# Swapping side chains on a minibinder for a YbjN domain-containing protein

The target is a YbjN domain-containing protein from Corynebacterium diphtheriae.

Target sequence: MNKLTIAPTWNISTIEEILTDENLKFVRTDQCITTGFINQSITIQKMEHMVYMGSAWRATLALDEAAQLLAVCNEWNKTTLLPCVSFHEESDNLLHVTTQRSFDTSAGVSFNQLGAFTVSTIDSFVGVWNHFDSQFPHRVTWENQ

Starting binder, the first template: SNRRFSNAKDLLEYYLDELRDFAEEVEDEEEKEAVKEAIRIIEEALAEGKDAEEVLRQIYRRFKSEKILQNFLFLIFSSARDNNQ

Backbone model:
Amino acid sequence: MNKLTIAPTWNISTIEEILTDENLKFVRTDQCITTGFINQSITIQKMEHMVYMGSAWRATLALDEAAQLLAVCNEWNKTTLLPCVSFHEESDNLLHVTTQRSFDTSAGVSFNQLGAFTVSTIDSFVGVWNHFDSQFPHRVTWENQ
Amino acid sequence: SNRRFSNAKDLLEYYLDELRDFAEEVEDEEEKEAVKEAIRIIEEALAEGKDAEEVLRQIYRRFKSEKILQNFLFLIFSSARDNNQ
């Protein structure tokens, strides 16, 4: 397989190869790959014209922490190019912090392009969630339990 | 059903076999040595009868900067959640 050749289609199995090359284990369900680290989950999906990578911070916040969370998210988004973060309330009545990135594949894609996108995106997710761990140390419960 | 402690130990023992295979496959010597050290810590702690959750916290604290081992911990916790269904 030529890793530089741009092909009009790609297979989610290419992401599996990239993750394996990075010594990262994962679970594949159909066209969705789940992986992560202790402080985050990462989902990778093939979509019609893109590869999508989403991530959720493991910690959650109470609703009365929303002002502090907004300030942290805004400062990150103002001072850091990638990735952009946002938060939302879920049915558990907790605030969940998420990010995502995608890469347009409509003009075709090579193995090296998918590799570069996947690795740099994972590195950016590691960066942002390590920052959030430091900003909300009282929510990093897996360290002390 | 409360499977927290039993499942954590069973999953850790299962993934210990995965770690051993992984240590043989990793090409980077620094990563390989980190995985081998984690294996030794897990084996010693289990032989001493330590709680599986205590062992996982020890690995987390010792290997905070090692993506491979933080990824390993993610798999354990994800598998434990799937077993609750």

All structures and binding outcomes here are computed predictions, not measurements.

## F22V/Y60P/N71H

Problem: What does F22V/Y60P/N71H do to the binder?

Solution: It is predicted to bind far worse, with no reliable placement. The template's Phe22 touches target Asn23 and Lys25, its Tyr60 meets target Ile38 and Trp142, and its Asn71 hydrogen-bonds to target Lys25, Thr35 and Gly36. Proline may also disrupt helix 3.

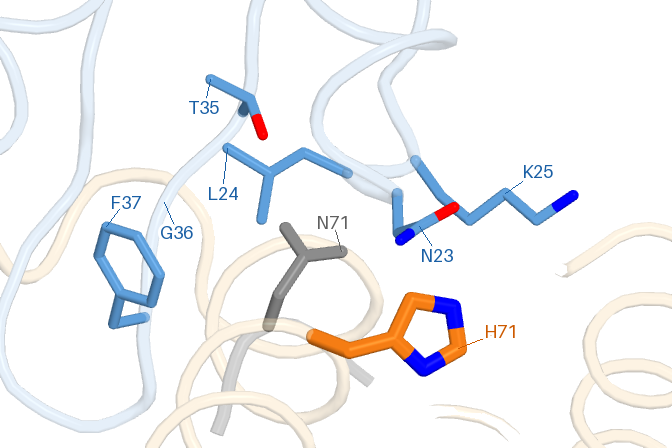
N71H overlaid on the template's pose near target Thr35 and Gly36, with the old side chain gray, the new orange and target residues blue. In every panel, a dashed line is a polar contact in that particular model; some don't hold up in repeat predictions, and the text doesn't count them.

## F22E/L73A/F77N

Problem: How does F22E/L73A/F77N fare?

Solution: This is a far poorer predicted binder, lacking a dependable pose. The template's Leu73 and Phe77, in helix 4, both cover target Ile38, so losing hydrophobic surface is a plausible cause.

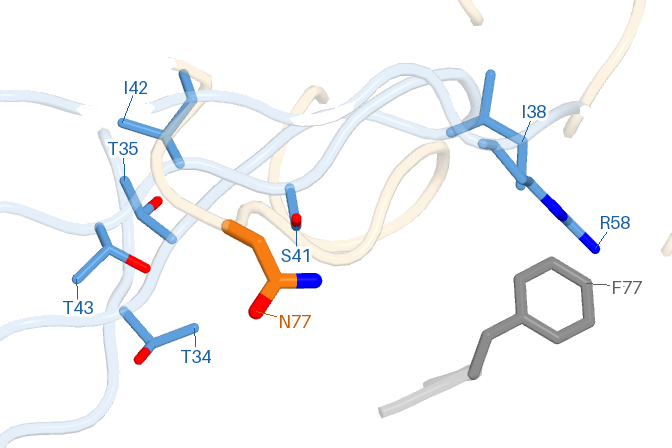
F77N overlaid near target Ile38 and Arg58.

## Y60S/N71D

Problem: What follows from Y60S/N71D?

Solution: The pair is predicted to be very harmful, leaving the pose uncertain. Aspartate matches the shape of binder Asn71 but cannot donate hydrogen bonds, which may matter beside the target's backbone.

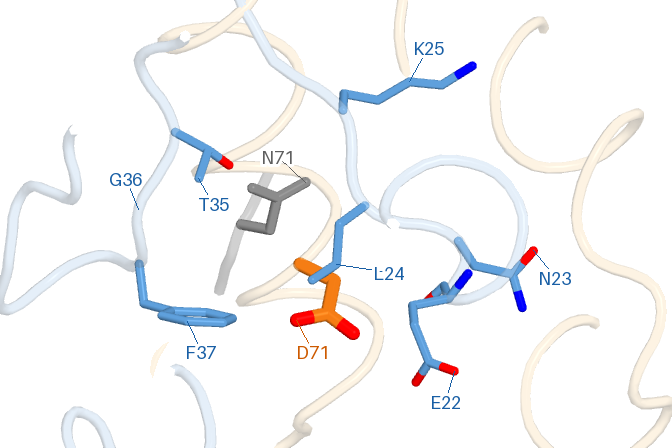
N71D overlaid near target Lys25, Thr35 and Gly36.

## R57L/Q70D

Problem: What about R57L/Q70D?

Solution: The design is predicted to bind much worse and finds no convincing position. Leucine cannot reproduce the hydrogen bond from binder Arg57 to target Gln145's backbone, and aspartate brings charge to where binder Gln70 meets target Phe37. Either could matter.

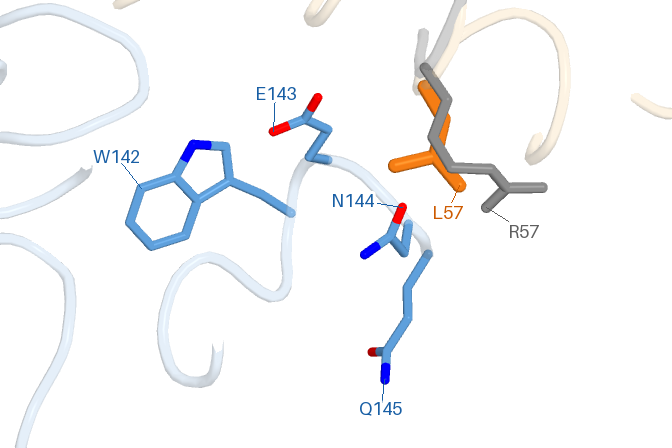
R57L overlaid near target Trp142 through Gln145.

## E31D/R61K

Problem: Both swaps in E31D/R61K preserve charge; what happens?

Solution: The result is a much poorer predicted binder, with no trustworthy pose. The template's Glu31 hydrogen-bonds to target Asn23, and its Arg61 only grazes target Glu143. Such sparse contacts hardly explain the loss.

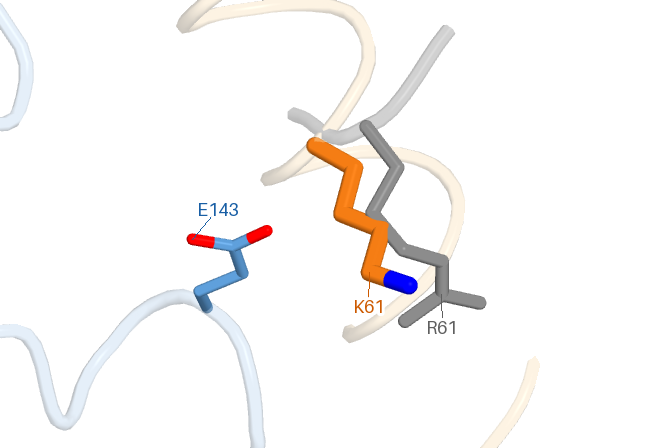
R61K overlaid near target Glu143.

## R57K/N71A/F77Y

Problem: Where does R57K/N71A/F77Y lead?

Solution: It is predicted to be very harmful, and docking becomes unreliable. Alanine cannot make the side-chain hydrogen bonds of binder Asn71, a likely but unisolated cause. The starting binder remains the template.

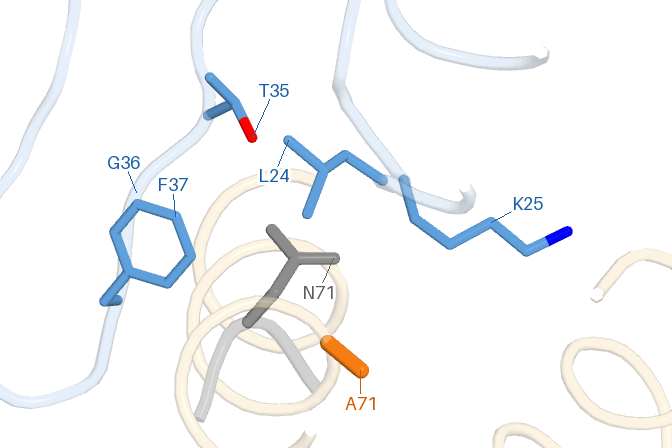
N71A overlaid near target Lys25, Thr35 and Gly36.

## R57K/F72Y/L75F

Problem: What comes of R57K/F72Y/L75F?

Solution: This is a better predicted binder and becomes the template. Binder Leu75 touched only target Lys25; phenylalanine also reaches Phe26, Val27 and Thr35. Binder Tyr72 gains contact with Lys25, while Lys57 trades the target's last residues for Trp142. Broader packing plausibly helps, although binder Phe74 leaves target Thr34.

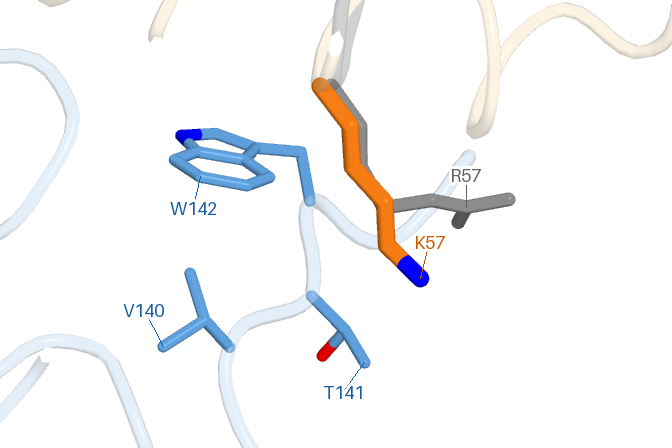
R57K near target Thr141 and Trp142, with the old binder overlaid on the new pose.

## Q70N/F74Y

Problem: How does Q70N/F74Y compare?

Solution: It is predicted to bind better and takes over as the template. Binder Asn70 still meets target Phe37 and hydrogen-bonds to Ile38's backbone, and binder Tyr74 retains its contacts with target Thr35, Gly36, Phe37 and Ser41. Elsewhere, binder Tyr60 gains a hydrogen bond to target Asn39, but the source of the improvement is unclear.

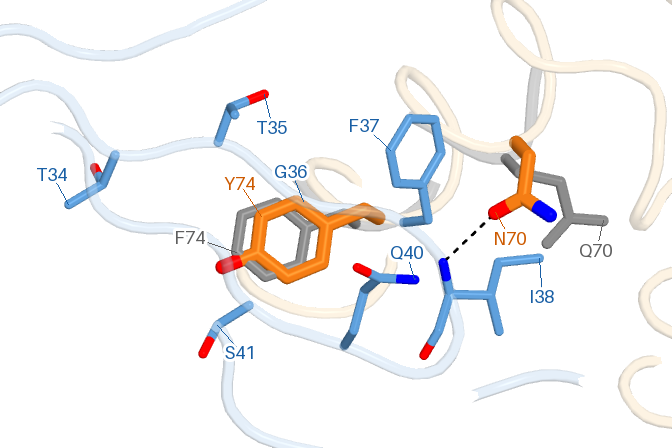
Q70N/F74Y near target Gly36, Phe37 and Ile38.

## L56M/Y60A

Problem: What is the effect of L56M/Y60A?

Solution: The pair is predicted to be harmless, with no clear gain, so the template stays. Binder Met56 touches target Trp142 as leucine did. Binder Ala60 keeps target Ile38 and Trp142 but loses hydrogen bonds to Asn39, Asn130 and Asp133, suggesting these are dispensable here.

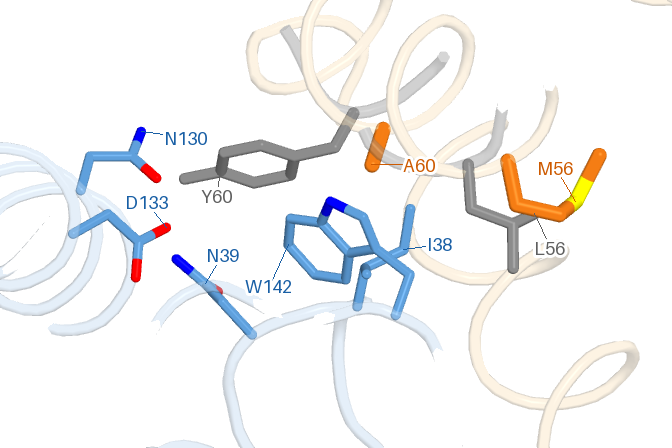
L56M/Y60A near target Ile38, Asn39 and Trp142.

## N70D/F75W

Problem: What does N70D/F75W bring?

Solution: The design is predicted to bind worse. Binder Asp70 keeps asparagine's contacts. Binder Trp75 gains target Val27, Thr34 and a hydrogen bond to Lys25's backbone, but loses Thr35. Binder Tyr74 and Phe77 leave target Ser41 and Ile38, respectively, so the larger ring may displace its neighbors.

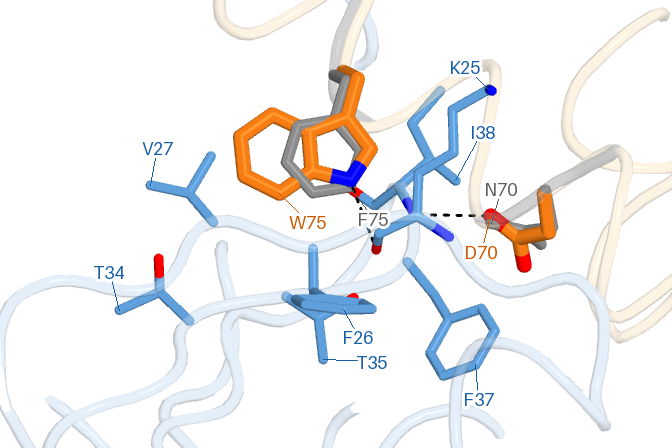
N70D/F75W near target Lys25, Phe26 and Phe37.

## E53L/R81E

Problem: What happens with E53L/R81E?

Solution: It is a poorer predicted binder. Binder Glu81 replaces a like-charge encounter with target Arg58 by a salt bridge, and binder Leu53 still touches target Glu143. Binder Tyr60 stops packing against target Asn39, but the contacts offer little explanation.

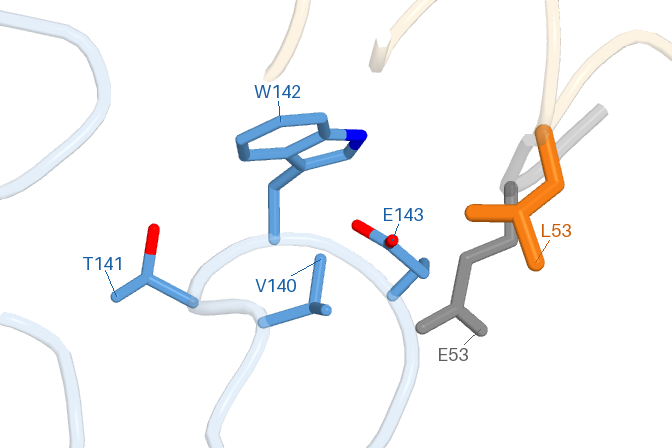
E53L near target Trp142 and Glu143.

## Y74M/F75Y

Problem: How does Y74M/F75Y perform?

Solution: These swaps are predicted to be harmful. Binder Met74 trades target Ser41 for Ile38, while binder Tyr75 loses target Phe26 and Thr35, keeping only Lys25. The added hydroxyl may fit this patch poorly.

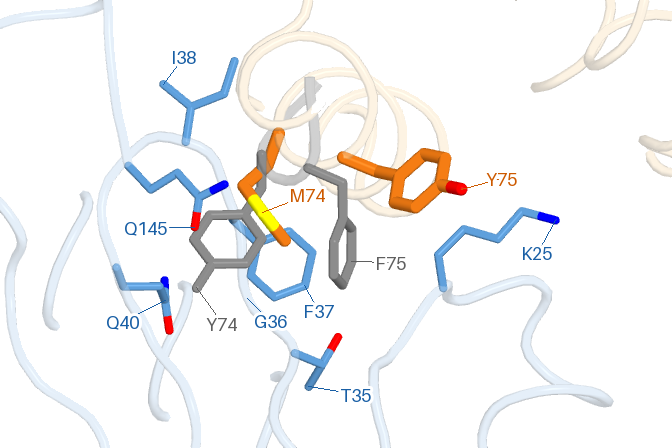
Y74M/F75Y near target Lys25, Thr35 and Phe37.

## I68M/N70D/L73F

Problem: What results from I68M/N70D/L73F?

Solution: The binder is predicted to bind worse. Met68 keeps target Asn23, Asp70 keeps target Phe37 and Ile38, and Phe73 keeps Ile38. Only binder Tyr60's hydrogen bond to target Asn39 disappears. Aspartate at 70 again accompanies a loss, so its charge is suspect.

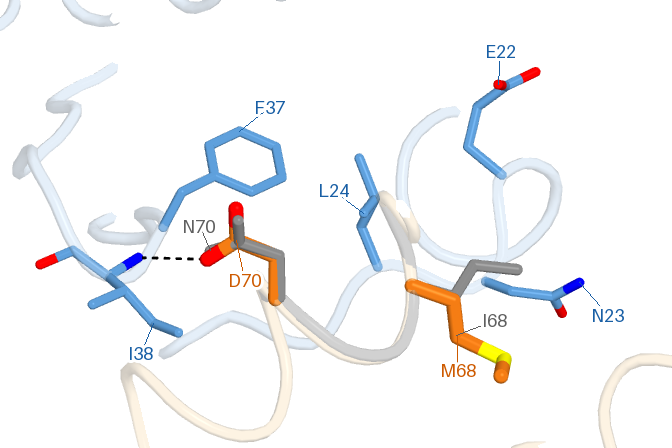
I68M/N70D near target Asn23, Phe37 and Ile38.

## K67E/Y74H

Problem: What should we expect of K67E/Y74H?

Solution: It is a far poorer predicted binder, with no credible pose. The template's Lys67 forms a salt bridge with target Asp123, which glutamate would probably repel. Histidine also offers less hydrophobic surface to target Gly36 and Phe37.

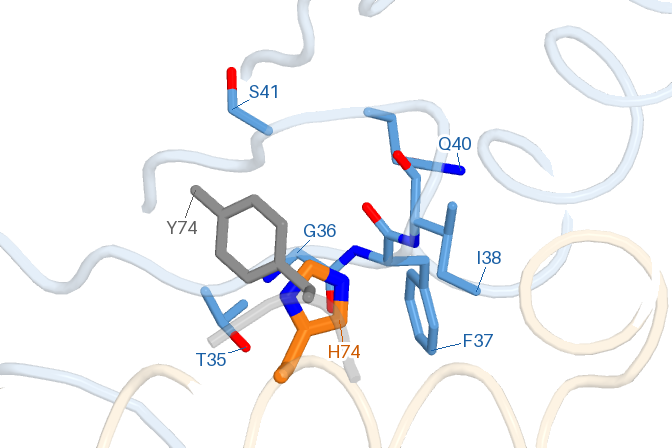
Y74H overlaid near target Gly36, Phe37 and Ser41.

## N71Q/F75Q

Problem: How do the glutamines of N71Q/F75Q fare?

Solution: They are predicted to be very harmful, leaving placement in doubt. A longer amide may miss the hydrogen-bond partners of binder Asn71, and position 75 loses the ring that lay against target Lys25, Phe26 and Thr35.

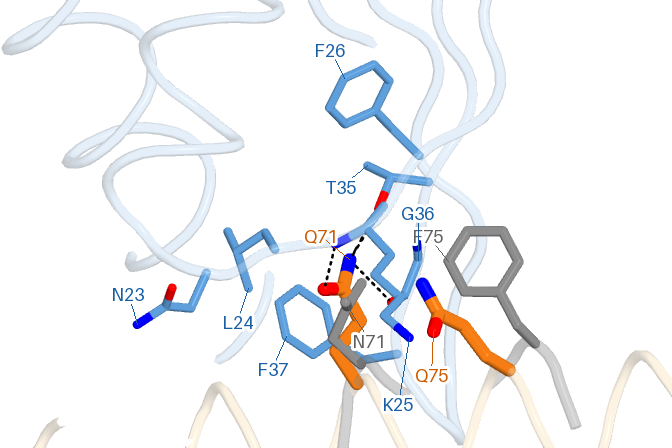
N71Q/F75Q near target Lys25, Phe26 and Thr35.

## D51N/N70K/A80V

Problem: What does D51N/N70K/A80V do?

Solution: It is predicted to bind far worse, without a settled pose. The template's Asp51 and Ala80 have little contact with the target, so suspicion falls on the long, charged Lys70 beside target Phe37 and Ile38.

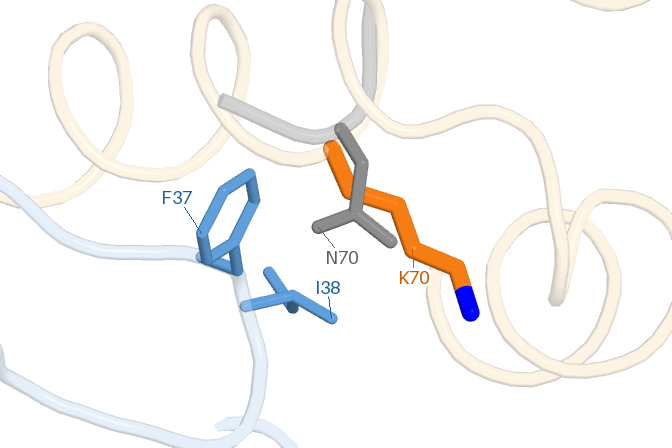
N70K near target Phe37 and Ile38.

## L73K/F75R/N84L

Problem: And L73K/F75R/N84L?

Solution: This is a much poorer predicted binder that cannot be placed reliably. Positive charges replace hydrophobic groups facing target Ile38 and Phe26, and arginine may also repel target Lys25. Binder Asn84 only brushed target Asn144. The template still carries R57K/F72Y/L75F and Q70N/F74Y.

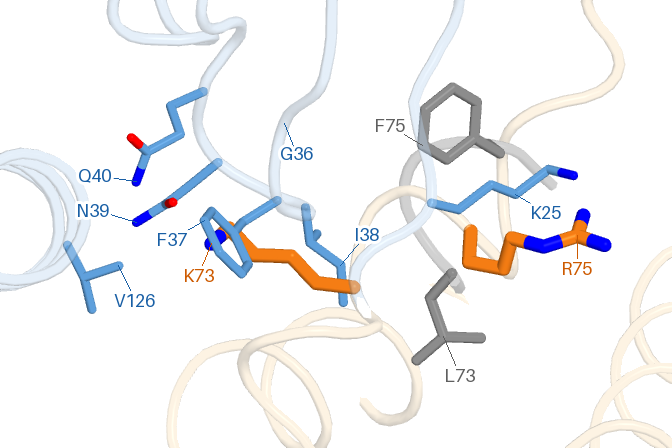
L73K/F75R overlaid near target Lys25 and Ile38.

## R61K/F77Y

Problem: What does R61K/F77Y do to this template?

Solution: It is predicted to bind far better and becomes the template. The pose shifts, and binder Tyr77 meets target Arg58 where phenylalanine met Ile38. Binder Lys61, unlike the arginine before it, touches target Glu143 and hydrogen-bonds to Asn144's backbone. Binder Lys57 also reaches Glu143, and Lys64 forms salt bridges with target Asp133 and Glu143, plausibly outweighing binder Tyr60's lost bonds to Asn39 and Asp133. Both swaps appeared earlier in poorer predicted binders, so context seems to matter.

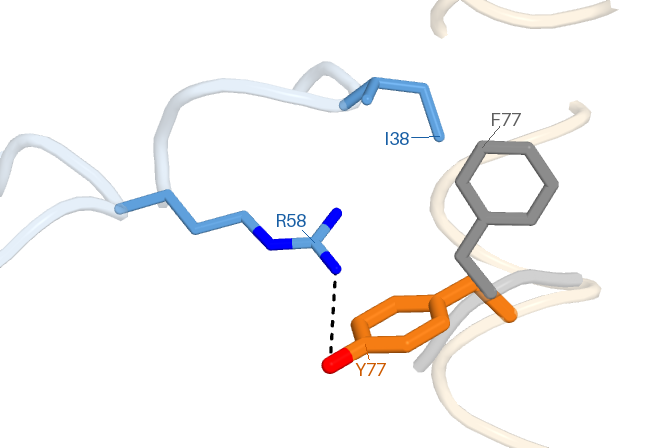
F77Y near target Ile38 and Arg58.

## The final design

The best design carries R57K/R61K/Q70N/F72Y/F74Y/L75F/F77Y and is a far better predicted binder than the start, with a confidently modelled interface.

Final sequence: SNRRFSNAKDLLEYYLDELRDFAEEVEDEEEKEAVKEAIRIIEEALAEGKDAEEVLKQIYKRFKSEKILNNYLYFIYSSARDNNQ

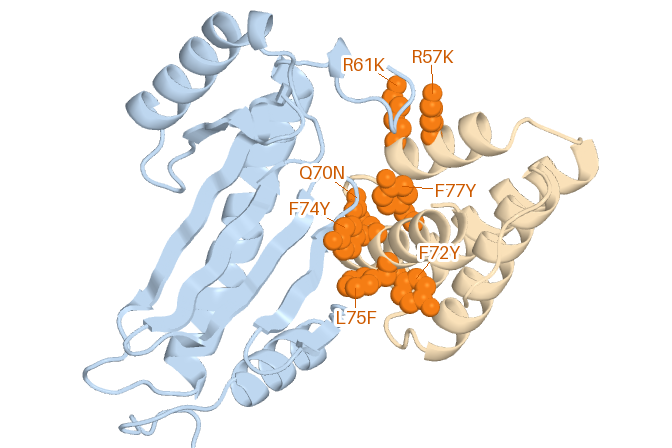
The final complex, with the target pale blue, the binder pale orange and side chains that differ from the start as orange spheres.

## What this target wants

The predictions favor a binder whose helix 4 lies along target Asn23 to Phe26 and Thr35 to Ile38. They favor Asn71 for hydrogen bonds to target Lys25, Thr35 and Gly36, and a short neutral amide at 70. Around these sit binder Leu73 against target Ile38, Tyr74 over Gly36 and Phe37, Phe75 against Lys25, Phe26 and Thr35, Tyr72 at Lys25, and Tyr77 at Arg58.

They also favor binder lysines facing acidic residues: 57, 61 and 64 around target Glu143, with 64 also reaching Asp133, and 67 at Asp123. Binder position 60 appears to tolerate alanine.

The predictions disfavor replacing binder Asn71, putting charge at 70 or 73, reversing the charge at 67, and using tryptophan or more polar side chains at 75. Because swaps always came in groups, each preference is an inference.